Student: What is the target, and where does the binder sit on it?

Tutor: It is a bacterial nucleoside 2-deoxyribosyltransferase. The site is a mostly helical surface, with nonpolar and aromatic side chains flanked by charged ones. All structures and binding changes here are computed predictions, not measurements.

Student: The target sequence is: MKKRIFIAGIIQGSKVGKSIHSQDYRERLKKTLAEYFLDWEIYCPVTNHPNSVEYTDEEATKTFLYHVDLVKHSGLVVAYLPEASMGTAIEMWEAYKSGVPVWTITPMKENWVVRITSQRIFGSIEELEDYLAAGGRING

The starting design, a 68-residue minibinder with three helices, is: NISLEEFEGLSKEEKIEFMEEMAEEFMEEMYEEAKKQGLSEDEIEEFMEELEDMMEEFMEDFEEAMNQ

Predicted complex (target, then binder):
Amino acid sequence: MKKRIFIAGIIQGSKVGKSIHSQDYRERLKKTLAEYFLDWEIYCPVTNHPNSVEYTDEEATKTFLYHVDLVKHSGLVVAYLPEASMGTAIEMWEAYKSGVPVWTITPMKENWVVRITSQRIFGSIEELEDYLAAGGRING
Amino acid sequence: NISLEEFEGLSKEEKIEFMEEMAEEFMEEMYEEAKKQGLSEDEIEEFMEELEDMMEEFMEDFEEAMNQ
């Protein structure tokens, strides 16, 4: 098991001019995961590429392909999925296919990508925090 | 599978084709996995329609970016 958590779902969609979802969830997730997964690398695309919002779409595509490869070599993917996203779906699938557990935070608990790929589904970050505080861990 | 170096060497048209093929392969793999996990024919049909809608949006965004 590789000691890396990949936080997926950082940039929803690639449409020019659309606002990016709040970054508060990233900082909250990173803090919580670091507290429970000591000595793990917590990889967050925005944090590791702080100007990715300003990247050209070609640069964003190369970053996406890099991330698709990175999830295959991670120990856990935590997907934040407030709405459907093909890019995040591909990352979740590539993780699942490679035997990497996927924990998904989403209101879309009936979404088939979510249901097929997720080891665990949380309706909110609070639910994930409660799970970890109760002694939850990767079942893999 | 293609390395980032190989991707960078593709023409604009080839990059678009690569991304389309990647998304199509994802959809095919999801179809087979849904069958393996026991989804009914109706559930699979609904799922694949959703994936097709997501792919259309994905490709529109990508093609728009490549034409800027």

What happens with E33L in helix 2, together with F47L and L51N in helix 3?

Tutor: Predicted binding is far weaker. Originally, binder E33 rests against target W93 and Y96 and hydrogen-bonds to Y96, binder F47 covers target W112, V113 and I116, and binder L51 grazes target M86 and V113. The variant cannot be placed reliably, so there are no new contacts to show which mutation is responsible.

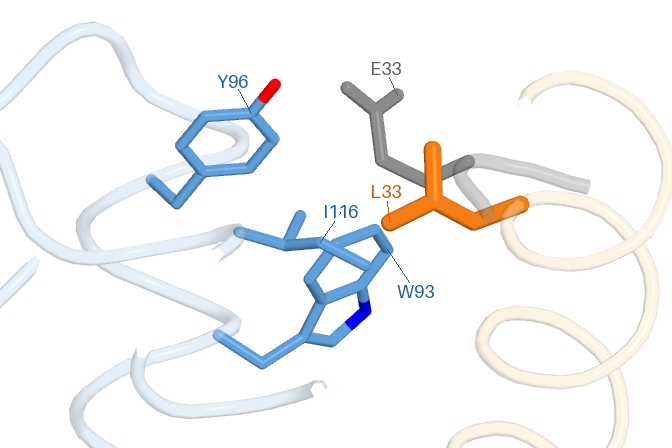
E33L beside target W93, Y96 and I116, with the old side chain gray, the new one orange and target residues blue. The close-ups each come from a single predicted structure, whose polar contacts are dashed; the text counts only contacts that most of the models share.

Student: What about F26I alone, in helix 2?

Tutor: It ranks far lower than the starting design. The phenylalanine ring spans target M86, A89, I90 and W93, whereas isoleucine reaches only I90 and W93. Contacts also shift elsewhere, with binder M30 losing target I116, for example. A shorter, branched side chain probably cannot fill this broad nonpolar patch.

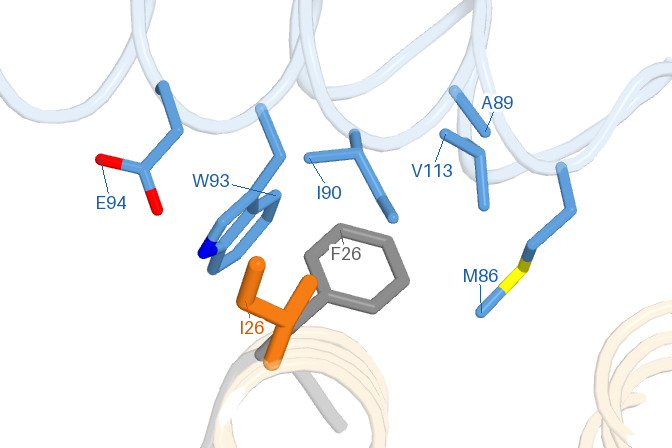
F26I with target M86, A89, I90 and W93.

Student: How does F47Y fare?

Tutor: It is predicted to bind much more weakly. Tyrosine keeps target W112 and V113 but loses I116. That loss need not be the cause: the added hydroxyl may be hard to accommodate in nonpolar surroundings, where it finds no hydrogen-bond partner on the target.

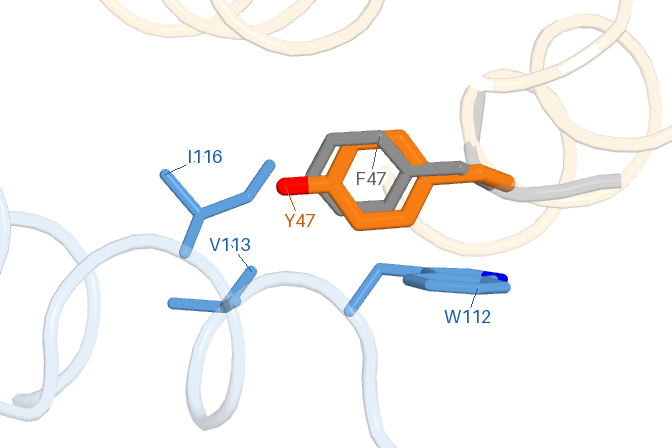
F47Y with target W112, V113 and I116.

Student: And M54I with A65K, both in helix 3?

Tutor: The pair is predicted to destabilize the complex greatly. At binder position 54, isoleucine retains target A84 and M86 but loses S85, while lysine at 65 lies against target D57 as alanine did. These modest contact changes do not explain so large a drop, and neither mutation is tested alone.

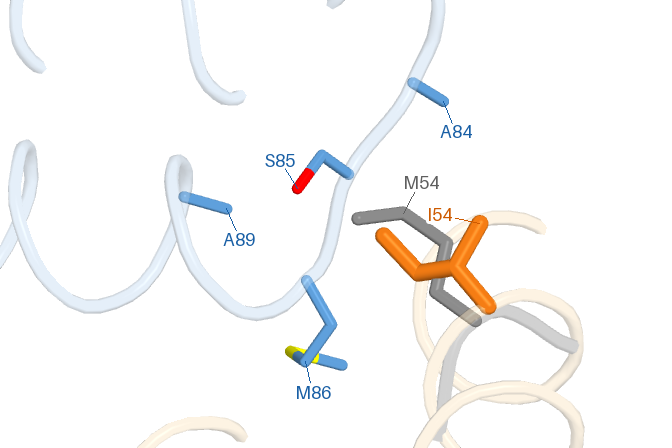
M54I with target A84, S85 and M86.

Student: What does D61E do in the same helix?

Tutor: Predicted binding is essentially unchanged. Neither side chain makes a lasting contact with the target, and the charge stays the same, so the extra length probably matters little. The mutation is not kept.

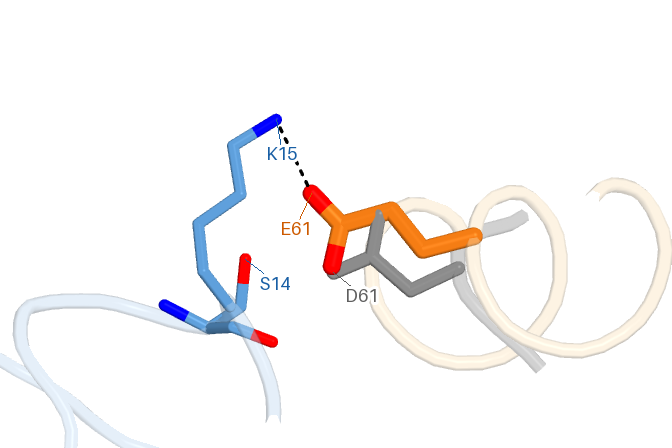
Binder D61E with target S14 and K15.

Student: Suppose N1Y at the amino terminus is combined with M30V in helix 2 and M55V in helix 3.

Tutor: That variant ranks far lower. Binder N1 only brushes target K72, but binder M30 nestles against target W93, V113 and I116, and binder M55 meets target M86. No trustworthy arrangement emerges after the mutations. Valine may lack the reach of those methionines, though the three effects cannot be separated.

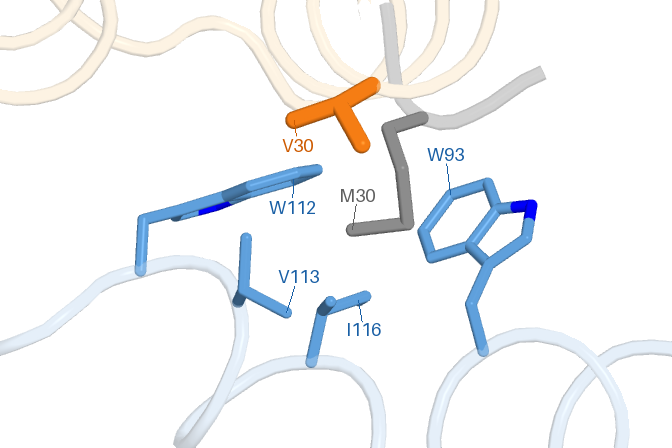
M30V with target W93, V113 and I116.

Student: What comes of reversing a charge in helix 2 with E29K?

Tutor: It is predicted to bind far worse. Binder E29 lies against target W93, hydrogen-bonds to it, and forms a salt bridge with target K97, despite the nearby negative charge of target E94. Lysine keeps only the packing on W93. Losing both polar links, and bringing a positive charge near K97, probably outweighs any relief of repulsion from E94.

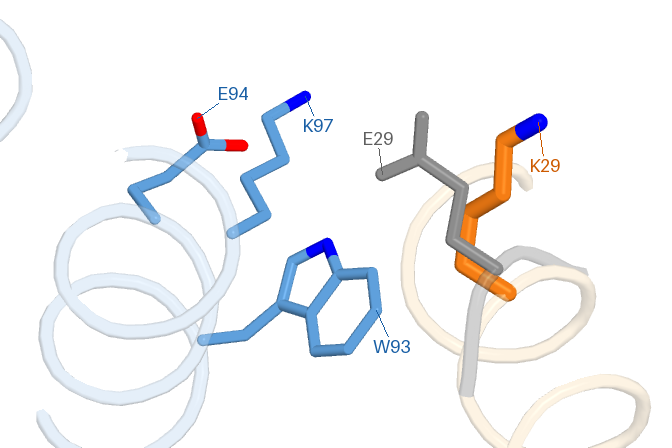
E29K with target W93, E94 and K97.

Student: How about E8N in helix 1, with E33R and Q37H in helix 2?

Tutor: Predicted binding is much weaker. In the starting design, binder E8 forms a salt bridge with target K62, and binder E33 and Q37 both hydrogen-bond to target Y96, with Q37 also bonding to the backbone of target I116. Disturbing these links together is a plausible cause, but the variant's placement is too uncertain to say what replaces them.

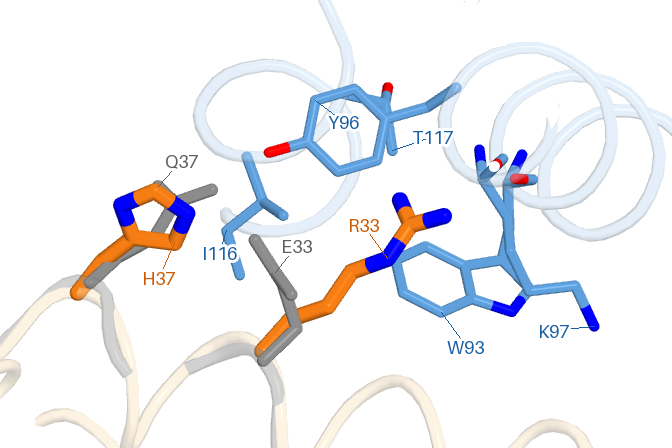
E33R and Q37H, laid onto the earlier design's pose, with target W93, Y96, K97 and I116.

Student: And the combination of E33T, Q37G and M54Y?

Tutor: It ranks lower, so the starting design remains the running best. The binder sits differently: its residues 33 and 37 leave target Y96, with threonine meeting target D57 and glycine skimming target D57 and E58. Binder residue 54 moves from target A84, S85 and M86 to L65, V68 and I90, and hydrogen-bonds to target E94. The new contacts apparently do not make up for the old ones.

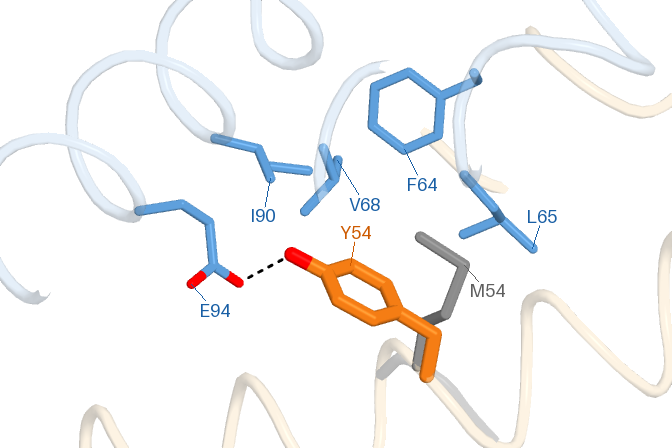
M54Y, with the old binder laid onto the new pose, beside target L65, V68, I90 and E94.

Student: What happens when F47L is paired with Q68N at the carboxyl terminus?

Tutor: This variant is predicted to bind more tightly and becomes the running best. Leucine keeps target W112 while giving up V113 and I116, and binder N68 grazes target D57 where glutamine had no stable contact. Binder M27 now meets target M86 and binder E46 meets target W112, although binder E50 loses its hydrogen bond to target N111. A smaller nonpolar residue at 47 may let its neighbours settle in, but neither mutation can take sole credit.

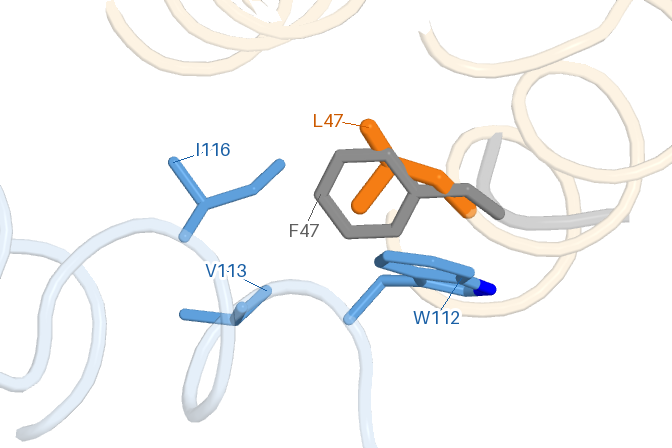
F47L with target W112, V113 and I116.

Student: With those two carried forward, what does K15Y do in helix 2?

Tutor: It ranks about the same and is not kept. In the running best, the lysine hardly reaches target E58. Tyrosine lies across target D57, E58 and T61 and hydrogen-bonds to E58. Other contacts come and go, with binder F62 losing target T61 and binder A65 losing target D57, so gains and losses may cancel.

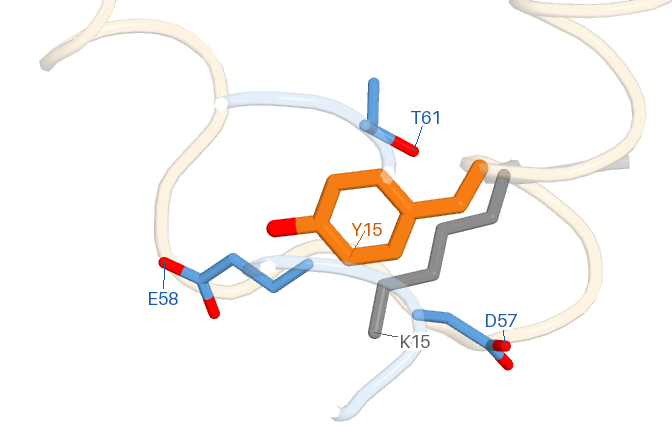
Binder K15Y, with the old binder laid onto the new pose, beside target D57, E58 and T61.

Student: What about L51S in helix 3?

Tutor: It is predicted to destabilize the complex greatly. Leucine only skims target M86 and V113, and serine gains a hydrogen bond to target W112. However, binder F18, M27 and E46 lose target L65, M86 and W112, respectively. The leucine may support the binder's own nonpolar packing, holding other residues in place as a small polar side chain cannot.

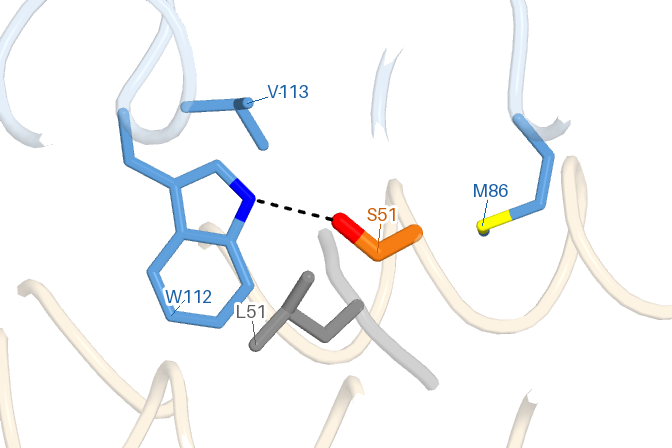
L51S with target M86, W112 and V113.

Student: How does E29H fare alongside E57D in helix 3?

Tutor: Predicted binding is weaker. Histidine preserves both the packing and the hydrogen bond with target W93, but loses the salt bridge to target K97. Binder position 57 has no lasting target contact in either form. The missing salt bridge is the likelier cause, consistent with E29K, though E57D could act indirectly.

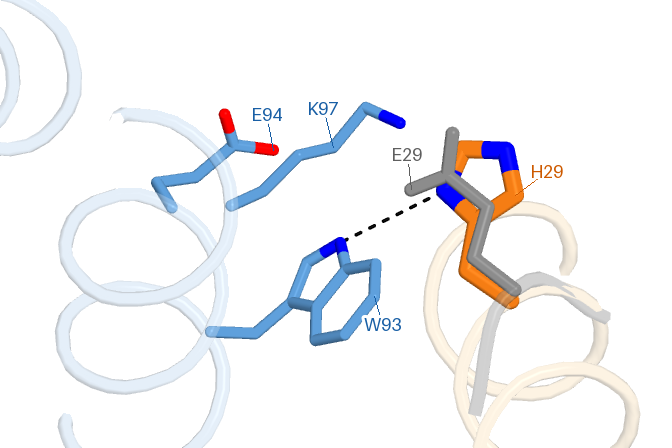
E29H with target W93, E94 and K97.

Student: What is the result of E8D, M54D and N68Q together?

Tutor: The variant is predicted to bind better, and all three mutations enter the running best. Binder D8 keeps the packing and salt bridge with target K62, although it sits near the like charge of target E58. Binder D54 retains target M86 but drops A84 and S85, and the restored Q68 brushes target D57 as asparagine did. Binder F7 also picks up contact with target K62. These contacts do not clearly explain the gain or assign it to one mutation.

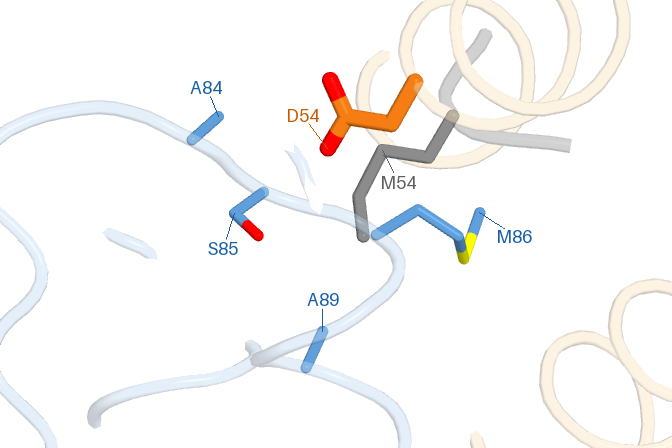
M54D with target A84, S85 and M86.

Student: And M27W in helix 2?

Tutor: It ranks far lower than the running best. Methionine rests on target M86, whereas tryptophan makes no consistent target contact. Binder E46 and E50 gain hydrogen bonds to target W112, evidently without compensating. The large, rigid ring probably does not fit where the flexible methionine does.

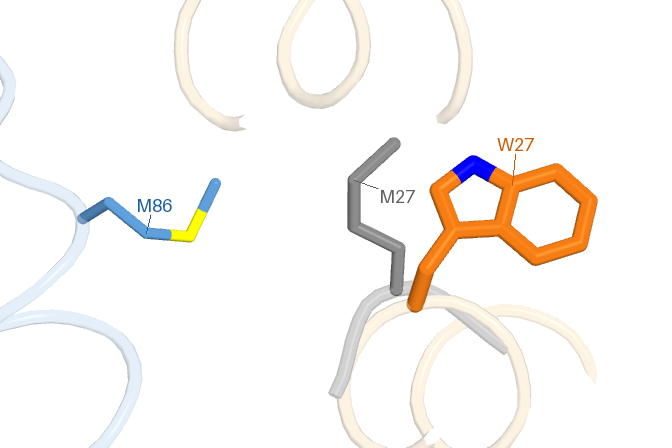
M27W with target M86.

Student: What does F7Y do in helix 1?

Tutor: Predicted binding is stronger, making this the running best. The ring keeps its contacts with target T61, K62 and L65, and tyrosine adds a hydrogen bond to T61. Binder L4 also gains target Y66, binder M19 gains target L65, and binder D8 is no longer close to target E58. The same substitution ranks far lower at position 47, and the likely difference is that here the hydroxyl has a partner.

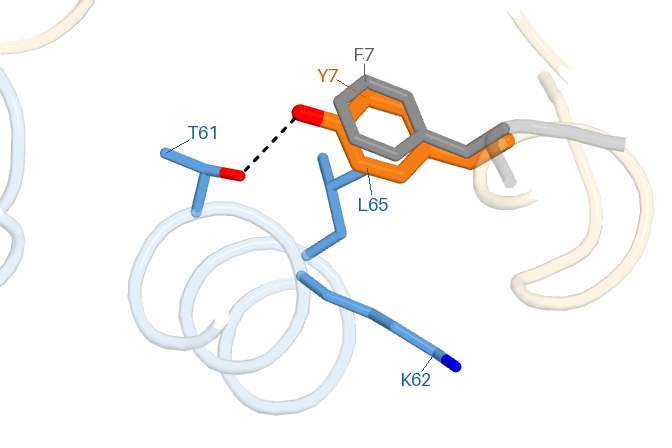
F7Y with target T61, K62 and L65.

Student: From there, what happens with Y7K, D8W and A65R?

Tutor: The variant is predicted to bind far more weakly and is not kept. Lysine at binder position 7 retains only target L65, losing K62 and the hydrogen bond and packing with T61. Tryptophan at 8 touches target K62 but cannot form the salt bridge. Arginine at 65 leaves target D57 and just grazes Q12 and G13. Helix 1 probably loses much of its grip, though A65R may contribute too.

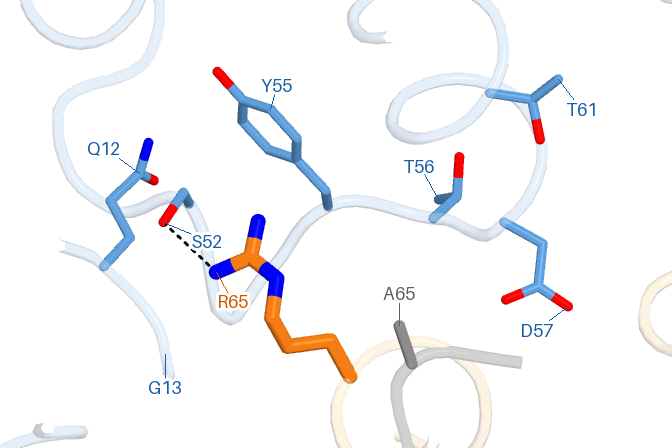
A65R with target Q12, G13 and D57.

Student: Which design is best overall?

Tutor: The one that differs from the start by F7Y, E8D, F47L and M54D. It ranks far higher than the starting design, and its interface is predicted with confidence.

Its sequence is: NISLEEYDGLSKEEKIEFMEEMAEEFMEEMYEEAKKQGLSEDEIEELMEELEDDMEEFMEDFEEAMNQ

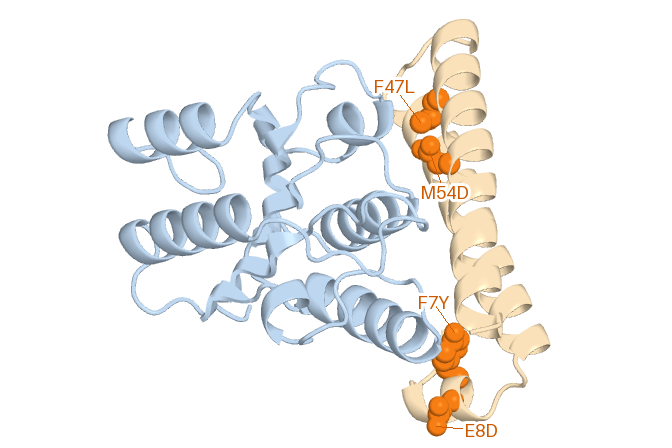
The whole final complex, with the target pale blue, the binder pale orange and the side chains that differ from the start as orange spheres.

Student: So what does this target want from a binder?

Tutor: The predictions favor a nonpolar centre on helix 2. An aromatic F26 spans target M86, A89, I90 and W93, and flexible methionines surround it: binder M19 and M22 on target F64 and L65, binder M27 on target M86, and binder M30 on target W93, V113 and I116. In helix 3, they favor keeping L51 despite its slight contact. Binder L47 against target W112 and binder D54 against target M86 belong to the best design, though each arrives with other mutations.

Around that centre, the predictions favor polar groups with definite partners: tyrosine at 7 for target T61, an acid at 8 for target K62, and glutamate at 29 for target W93 and K97. Binder E33 and Q37 supply hydrogen bonds to target Y96, with their importance suggested only by combined mutations.

For predicted binding, the changes to avoid are trading the ring at 26 for a shorter branched side chain, putting a bulky ring at 27, removing the negative charge at 29, adding an unpartnered hydroxyl at 47, and making 51 small and polar.